# A minibinder against 2-oxo-4-hydroxy-4-carboxy-5-ureidoimidazoline decarboxylase

The target, a 2-oxo-4-hydroxy-4-carboxy-5-ureidoimidazoline decarboxylase from Pseudomonadota: MIINLDIPNHRFSCPRPSQMDQAEFVECFGIIFEHSSWIVSEAWHAGLTAHDDYADGLFSSFVDIVEDVGYEAKLLLLRAHPDLAGRLAQQGETTDFSISEQHSAGLDYCSQEEIREFYHLNQRYTDKFGFPFILAVQGLERVEILKIFRKRVENEMENEFDEAIRQVFKIARLRLSQIKLA

The starting minibinder, 73 residues long: SEEEDEEEAEELYEELIEKFEAAVAAAPEESSGSEKRKSLKRLFSELTAEVDDNDEAQQLFHNRVMPLINYFR

Backbone model:
């Protein structure tokens, strides 16, 4: 899916989310938050209406669930996400790292110095904030990712916590746009 | 005619939006953002339940109410 700031407000109609039972709803939507299907389950328990049959409305209901939980639950949500730097480090540590994987990840465009900076930033980030660096990377190039990383590692704790949550929401909204029901 | 049907849909849409905007303006100041959003979601369901199922008009209506609901976070 191409990252686009103008994501359509798709209407789900076959079946309508507001008329699903819990098992069906969680099976369809539970994957949009990484290892955190409780968000989707709680939204169902709160009660779905016709508003939730539109992607923007349904997603707003998921956001409401996350915003209403305390700090510790939000921190667990962040920690449930894969570490972007960890995935890139695994690519660099394997002797079997294929040329096609390097091209798809854009590794050919980073200097060796930039790669080392990325790993250094990741150590600093994780030590400072206690959760992984989370970024919706669709449509970004590696140089842009490093520029964002350099800026975000310098943020104050409260500002970066909020930004990480926004990135979780962006990732989840993009995943929601890929879900087809009928 | 299709032109007459489009005009009727636009008039209905404008009426529904006016009702919704009035409800936003009337939202109690001391209510939490969550309570305001819940009330507005219920209003959407109420307003659309009594209206012919015009898919295009309901889509446009929902596209317009989302920013209003999100104003309260």
């Amino acid at each position: 899916m191409i990252i686009n700031l103008d994501i359509p407000n798709h209407r789900f109609s076959c079946p309508r989310p507001s008329q699903m039972d819990q098992a069906e709803f969680v099976e369809c939507f539970g994957i949009i938050f990484e290892h955190s299907s409780w968000i989707v389950s709680e939204a169902w328990h709160a009660g779905l209406t016709a508003h939730d049959d539109y992607a923007d409305g349904l997603f707003s209901s998921f956001v409401d669930i996350v915003e209403d939980v305390g700090y510790e639950a939000k921190l667990l949500l962040l920690r449930a996400h894969p570490d972007l730097a960890g995935r890139l480090a695994q690519q660099g540590e394997t002797t079997d790292f294929s040329i096609s994987e390097q091209h798809s990840a854009g590794l050919d465009y980073c200097s060796q110095e930039e790669i080392r900076e990325f790993y250094h930033l990741n150590q600093r980030y994780t030590d400072k904030f206690g959760f992984p660096f989370i970024l919706a990377v669709q449509g970004l190039e590696r140089v842009e990712i490093l520029k964002i990383f350099r800026k975000r590692v310098e943020n104050e704790m409260e500002n970066e916590f909020d930004e990480a949550i926004r990135q979780v929401f962006k990732i989840a909204r993009l995943r929601l746009s890929q879900i087809k029901l009928a | 005619s299709e032109e007459e049907d489009e005009e009727e849909a636009e008039e209905l849409y404008e009426e529904l939006i006016e009702k919704f905007e009035a409800a936003v303006a009337a939202a109690p100041e001391e209510s939490s953002g969550s309570e305001k959003r819940k009330s507005l979601k219920r209003l959407f369901s109420e307003l659309t339940a009594e209206v012919d199922d015009n898919d295009e008009a309901q889509q446009l209506f929902h596209n317009r109410v989302m920013p209003l609901i999100n104003y309260f976070r």

The site centres on target A50, H51 and Y54. To one side lie the target's loop residues N9 and R11; to the other, a helical surface carries its D56, S60, S61, D64, E67 and D68. The binder approaches with its second and third helices.

The structures here are modelled, and every effect on binding is a prediction drawn from them rather than a measurement. Each candidate makes one substitution in the running best, initially the starting design, and only improvements are carried forward.

## The third helix and the centre of the site

Binder V65Q sharply reduces predicted binding. The valine has no stable contact with the target, yet with glutamine the model cannot place the binder reliably. V65 may support the binder's own hydrophobic packing, which a polar amide would disturb.

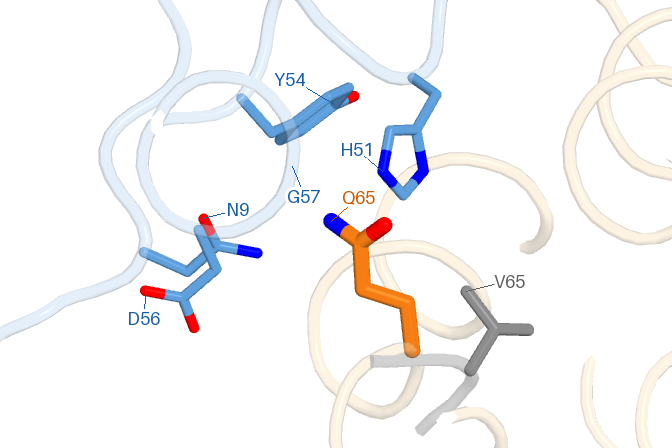
Binder V65Q with target H51, Y54 and D56, showing the old side chain in gray, the new one in orange and target residues in blue. Dashes in these pictures mark polar contacts in a single prediction; a bond that most other predictions lack is treated as absent in the text.

With H62S, computed binding goes down. The binder's histidine hydrogen-bonds to target N9 and H51, including the H51 backbone, and rests against H51 and Y54. Serine keeps the N9 and Y54 contacts but loses H51, probably because it is too short. New contacts from binder R37, Q58 and M66 do not compensate.

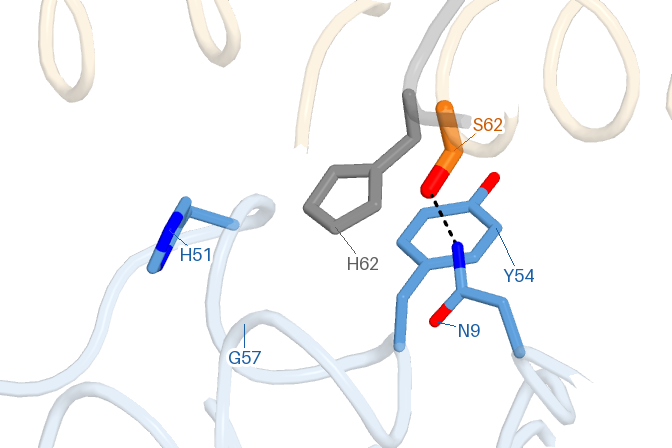
Binder H62S with target N9, H51 and Y54.

## The acidic flank

The S34N candidate is much less likely to bind, by the model. Binder S34, in the second helix, only grazes target D68, and asparagine finds no lasting partner. Elsewhere, binder I69 and N70 gain contacts, while binder S45 and H62 lose hydrogen bonds to target T49 and H51, respectively. Those distant losses may account for the penalty.

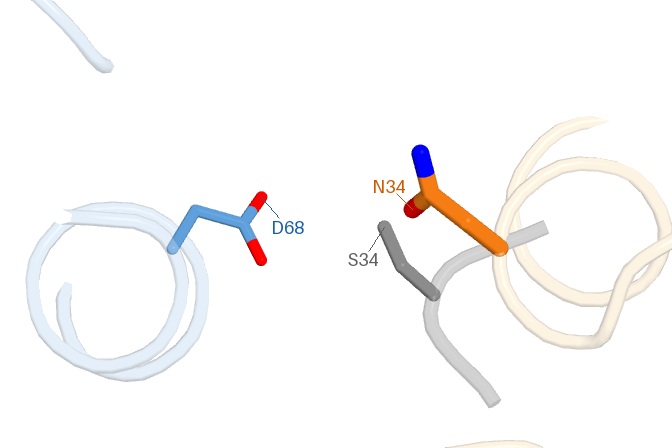
Binder S34N beside target D68.

At the same position, S34A leaves predicted binding essentially unchanged. Alanine also gives up the brush with target D68, so that contact appears dispensable. Small size may matter more here than the hydroxyl.

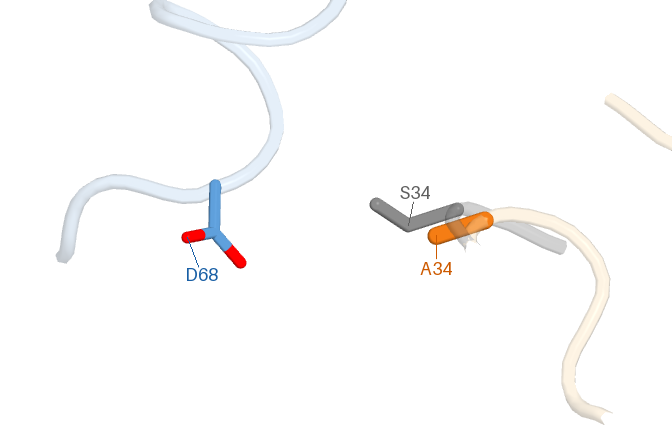
Binder S34A beside target D68.

Computed binding goes down with R73K, at the binder's C terminus. Arginine lightly touches target D64 and E67, whereas lysine only skims target M1. Since the charge is conserved, arginine's reach and broad guanidinium group may be what suits this acidic patch.

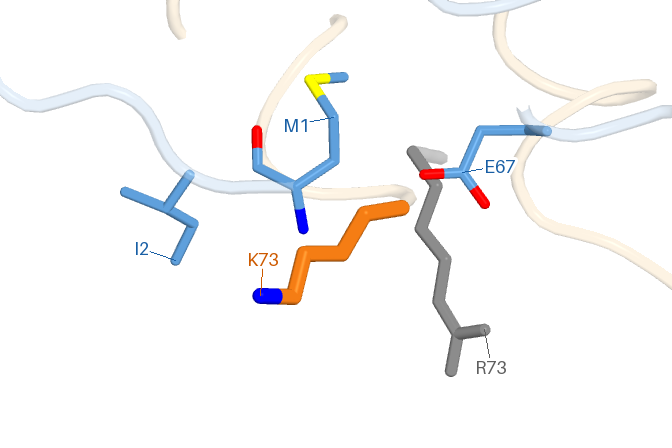
Binder R73K with target M1, I2 and E67.

K41R, in the binder's second helix, leaves computed binding about level. Both side chains lie against target H51 and form a salt bridge with target D64. Lysine's hydrogen bond to target S61 disappears at no evident cost.

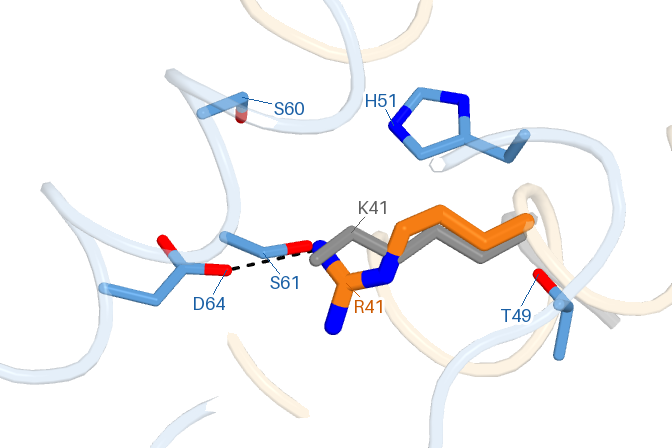
Binder K41R with target H51, S61 and D64.

## Around the central patch

Predicted binding is reduced by T48D. The binder's second-helix threonine makes glancing contact with target A50, while aspartate hydrogen-bonds to target Y54. The new bond may not repay the cost of stripping water from a carboxylate beside this fairly nonpolar patch.

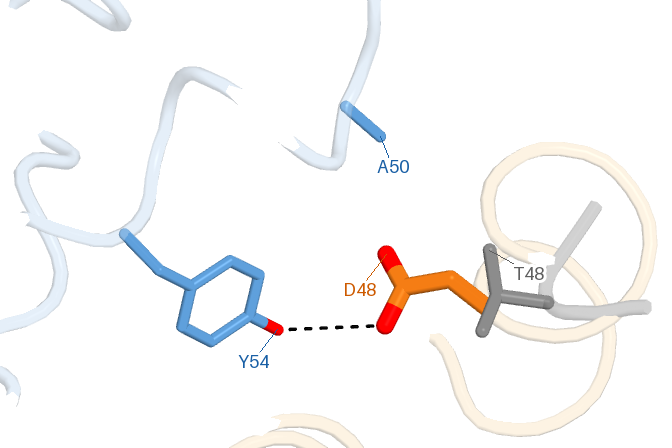
Binder T48D with target A50 and Y54.

R73E makes the binder less likely to bind, by the model. Arginine's light contact with target D64 and E67 is lost, and glutamate settles on no partner. Charge repulsion is plausible, although the lysine result suggests that positive charge alone is insufficient.

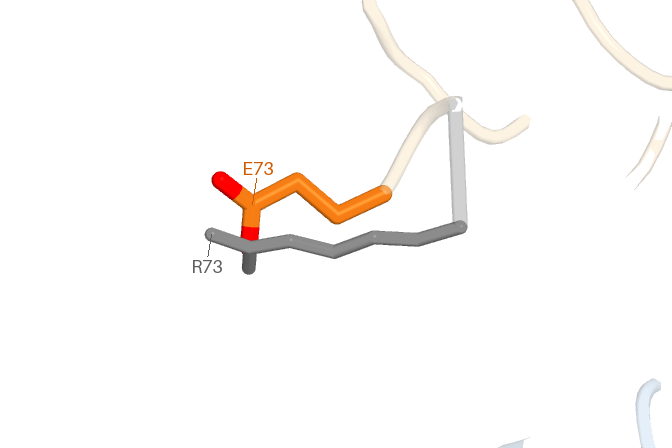
Binder R73E, with the old binder laid onto the new pose and no target residue near enough to draw.

With S45N, computed binding falls steeply. The binder's second-helix serine hydrogen-bonds to target T49 and the backbone of target A50; with asparagine, no dependable binding arrangement emerges. So close an approach to the target backbone probably leaves little room for a larger group.

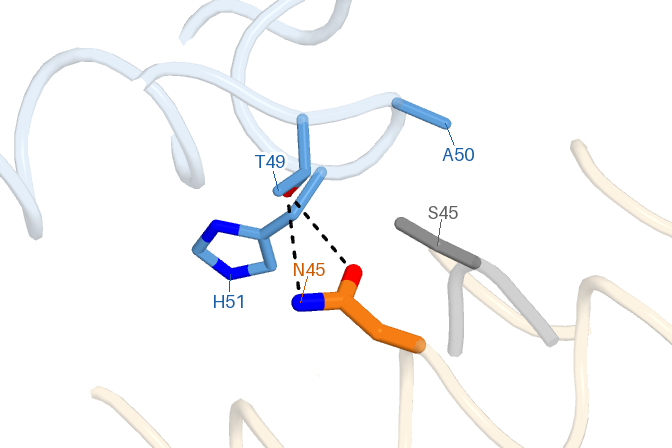
Binder S45N with target T49, A50 and H51.

## Along the third helix, from the target's loop to its acidic flank

D53N makes no appreciable difference to predicted binding. This binder loop aspartate has only marginal contact with target R11, and asparagine has none that persists. The charge seems to contribute little in this design.

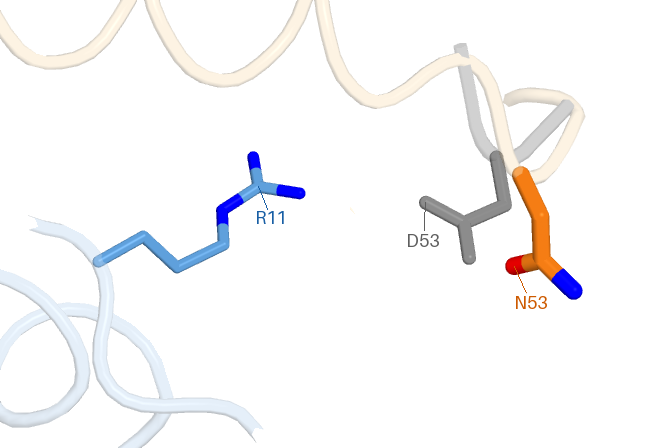
Binder D53N near target R11.

The N63D candidate is about as likely to bind as the running best, by the model. Asparagine and aspartate both hydrogen-bond to target N9. They are similar in shape and each offers an acceptor oxygen, which may be all this contact needs.

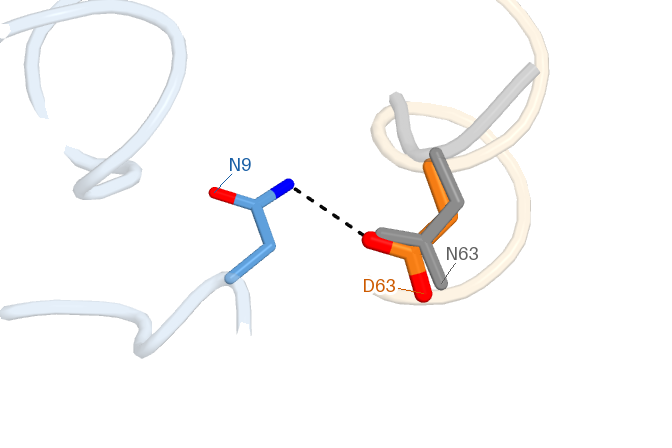
Binder N63D beside target N9.

Predicted binding is greatly reduced by I69W. The binder's isoleucine just reaches target H51. Tryptophan hydrogen-bonds to target S60, but the whole binder shifts: its R37 and K41 lose their salt bridges to target D64, and K41 leaves target H51. The bulky ring appears to force a rearrangement that new contacts from binder T48, F61 and H62 cannot offset.

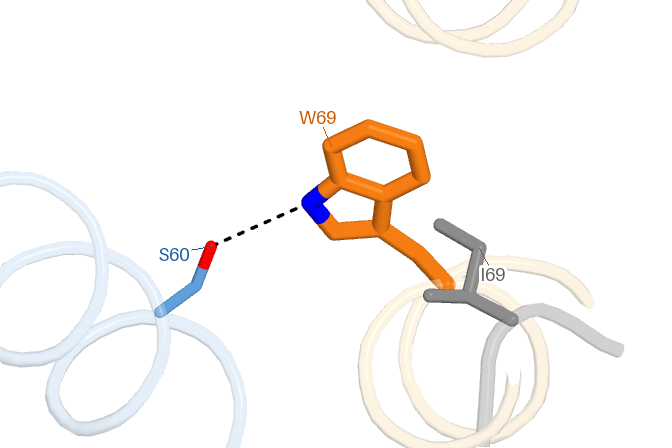
Binder I69W near target S60, with the old binder laid onto the new pose.

With D55E, computed binding goes up, and this candidate becomes the running best. The binder's aspartate forms a salt bridge with target R11, whereas glutamate only brushes it, so these contacts do not explain the gain. Glutamate generally favors helices more than aspartate does and might steady the third helix.

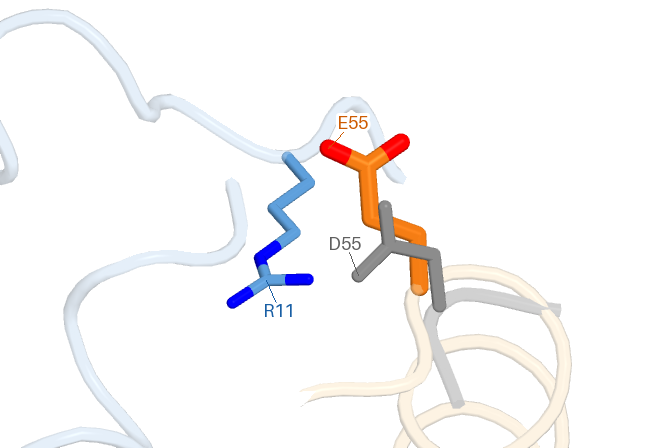
Binder D55E beside target R11.

V65Q, now made alongside E55, again sends computed binding far down. As before, the binder's valine has no regular target partner, and the glutamine variant cannot be placed with confidence. The repetition supports a structural role within the binder.

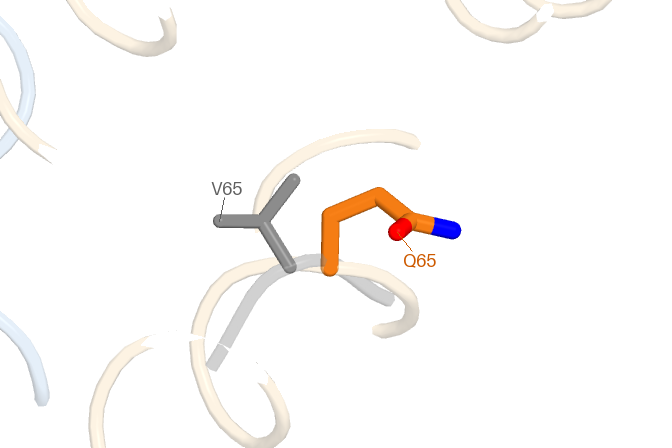
Binder V65Q laid onto the earlier design's pose, with no target residue near enough to draw.

Q59L yields a candidate less likely to bind, by the model. The binder's glutamine hydrogen-bonds to the backbone of target N9 and lies against target Y54. Leucine touches both but cannot supply that bond, a likely source of the decline. Binder H62 also loses a hydrogen bond to target H51, and binder R73 a salt bridge it has by now with target E67, though some contacts form elsewhere.

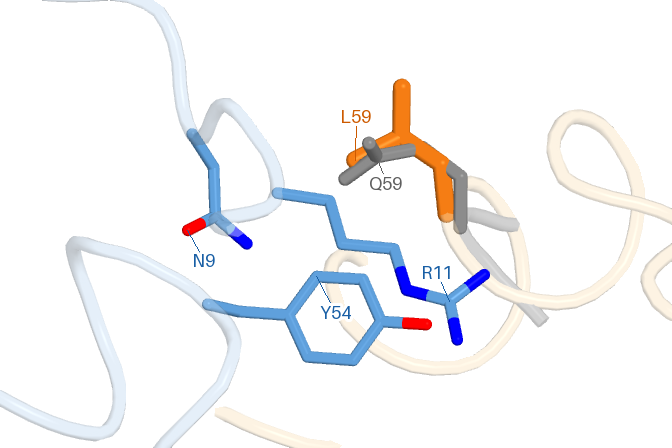
Binder Q59L with target N9, R11 and Y54.

## Polar contacts across the site

Predicted binding is improved by R37K, which joins D55E in the running best. Lysine preserves the second helix's salt bridge from this position to target D64 and adds a hydrogen bond to target S60; its compact charged tip may fit well between them.

Farther away, binder E55 and Q58 engage target R11, and binder I69 settles against target H51. Binder K41 and D53 lose salt bridges, and binder S45 its bond to target T49, so the gain may reflect the whole redistribution.

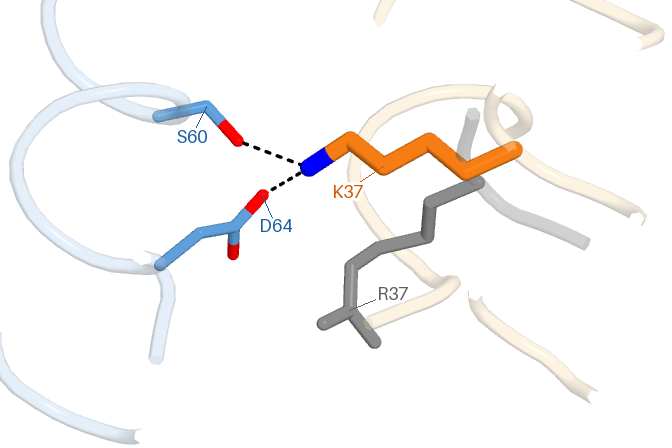
Binder R37K with target S60 and D64.

H62I lowers computed binding sharply. Isoleucine retains packing against target Y54 but loses the histidine's hydrogen bonds to target N9 and H51 and its packing against H51. Binder E55 and Q58 also release target R11, although binder M66 packs more widely. Together with the serine result, this suggests that the position needs both the ring's size and its polar nitrogens.

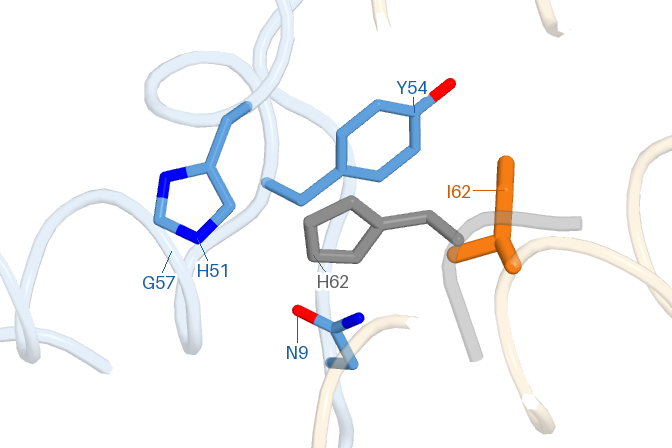
Binder H62I with target N9, H51 and Y54.

The Q58R candidate is far less likely to bind, by the model. The binder's glutamine hydrogen-bonds to target R11, and arginine instead places a positive charge beside that positive side chain. Exchanging an attraction for a repulsion is the probable cause.

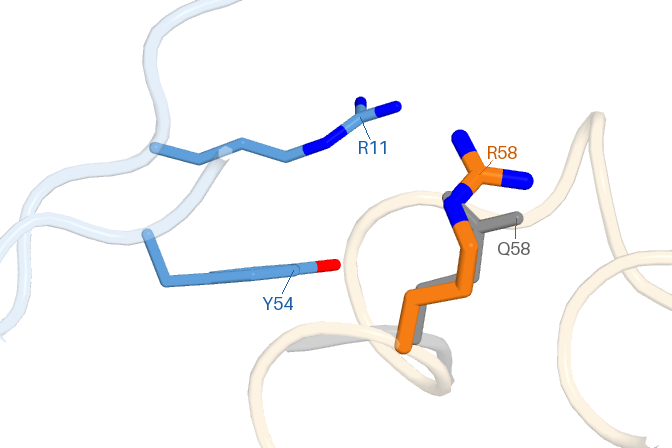
Binder Q58R with target R11 and Y54.

## The interface as a whole

The overall best design carries D55E and R37K: SEEEDEEEAEELYEELIEKFEAAVAAAPEESSGSEKKKSLKRLFSELTAEVDDNEEAQQLFHNRVMPLINYFR

Its predicted binding is greatly improved over the start, and its interface is modelled with confidence.

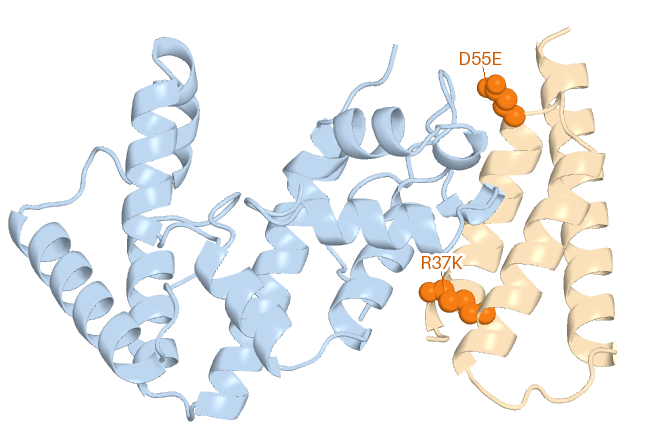
The final complex, with the target pale blue, the binder pale orange and the substituted binder side chains K37 and E55 as orange spheres.

At the centre, the predictions favor histidine at binder position 62, linking target N9, H51 and Y54, supported by glutamine at 59 and a small serine at 45, both bonded to target backbone. Binder F44 covers target A50, H51 and Y54, while binder M66 and N70 meet target D56, but no substitution tests these positions.

On the flanks, the predictions favor complementary charges and hydrogen bonds. Target R11 is suited by binder E55 and a neutral Q58. The acidic side is suited by binder K37, joining target S60 and D64, and by binder R73, which in the final model forms a salt bridge with target D68. Binder position 41 accepts lysine or arginine, and 63 asparagine or aspartate, at least in the starting design.

The predictions also favor keeping binder position 34 small and 65 as valine. They argue against added bulk at 45 or 69, acidic side chains at 48 or 73, positive charge at 58, and purely hydrophobic replacements for the hydrogen-bonding side chains at 59 and 62.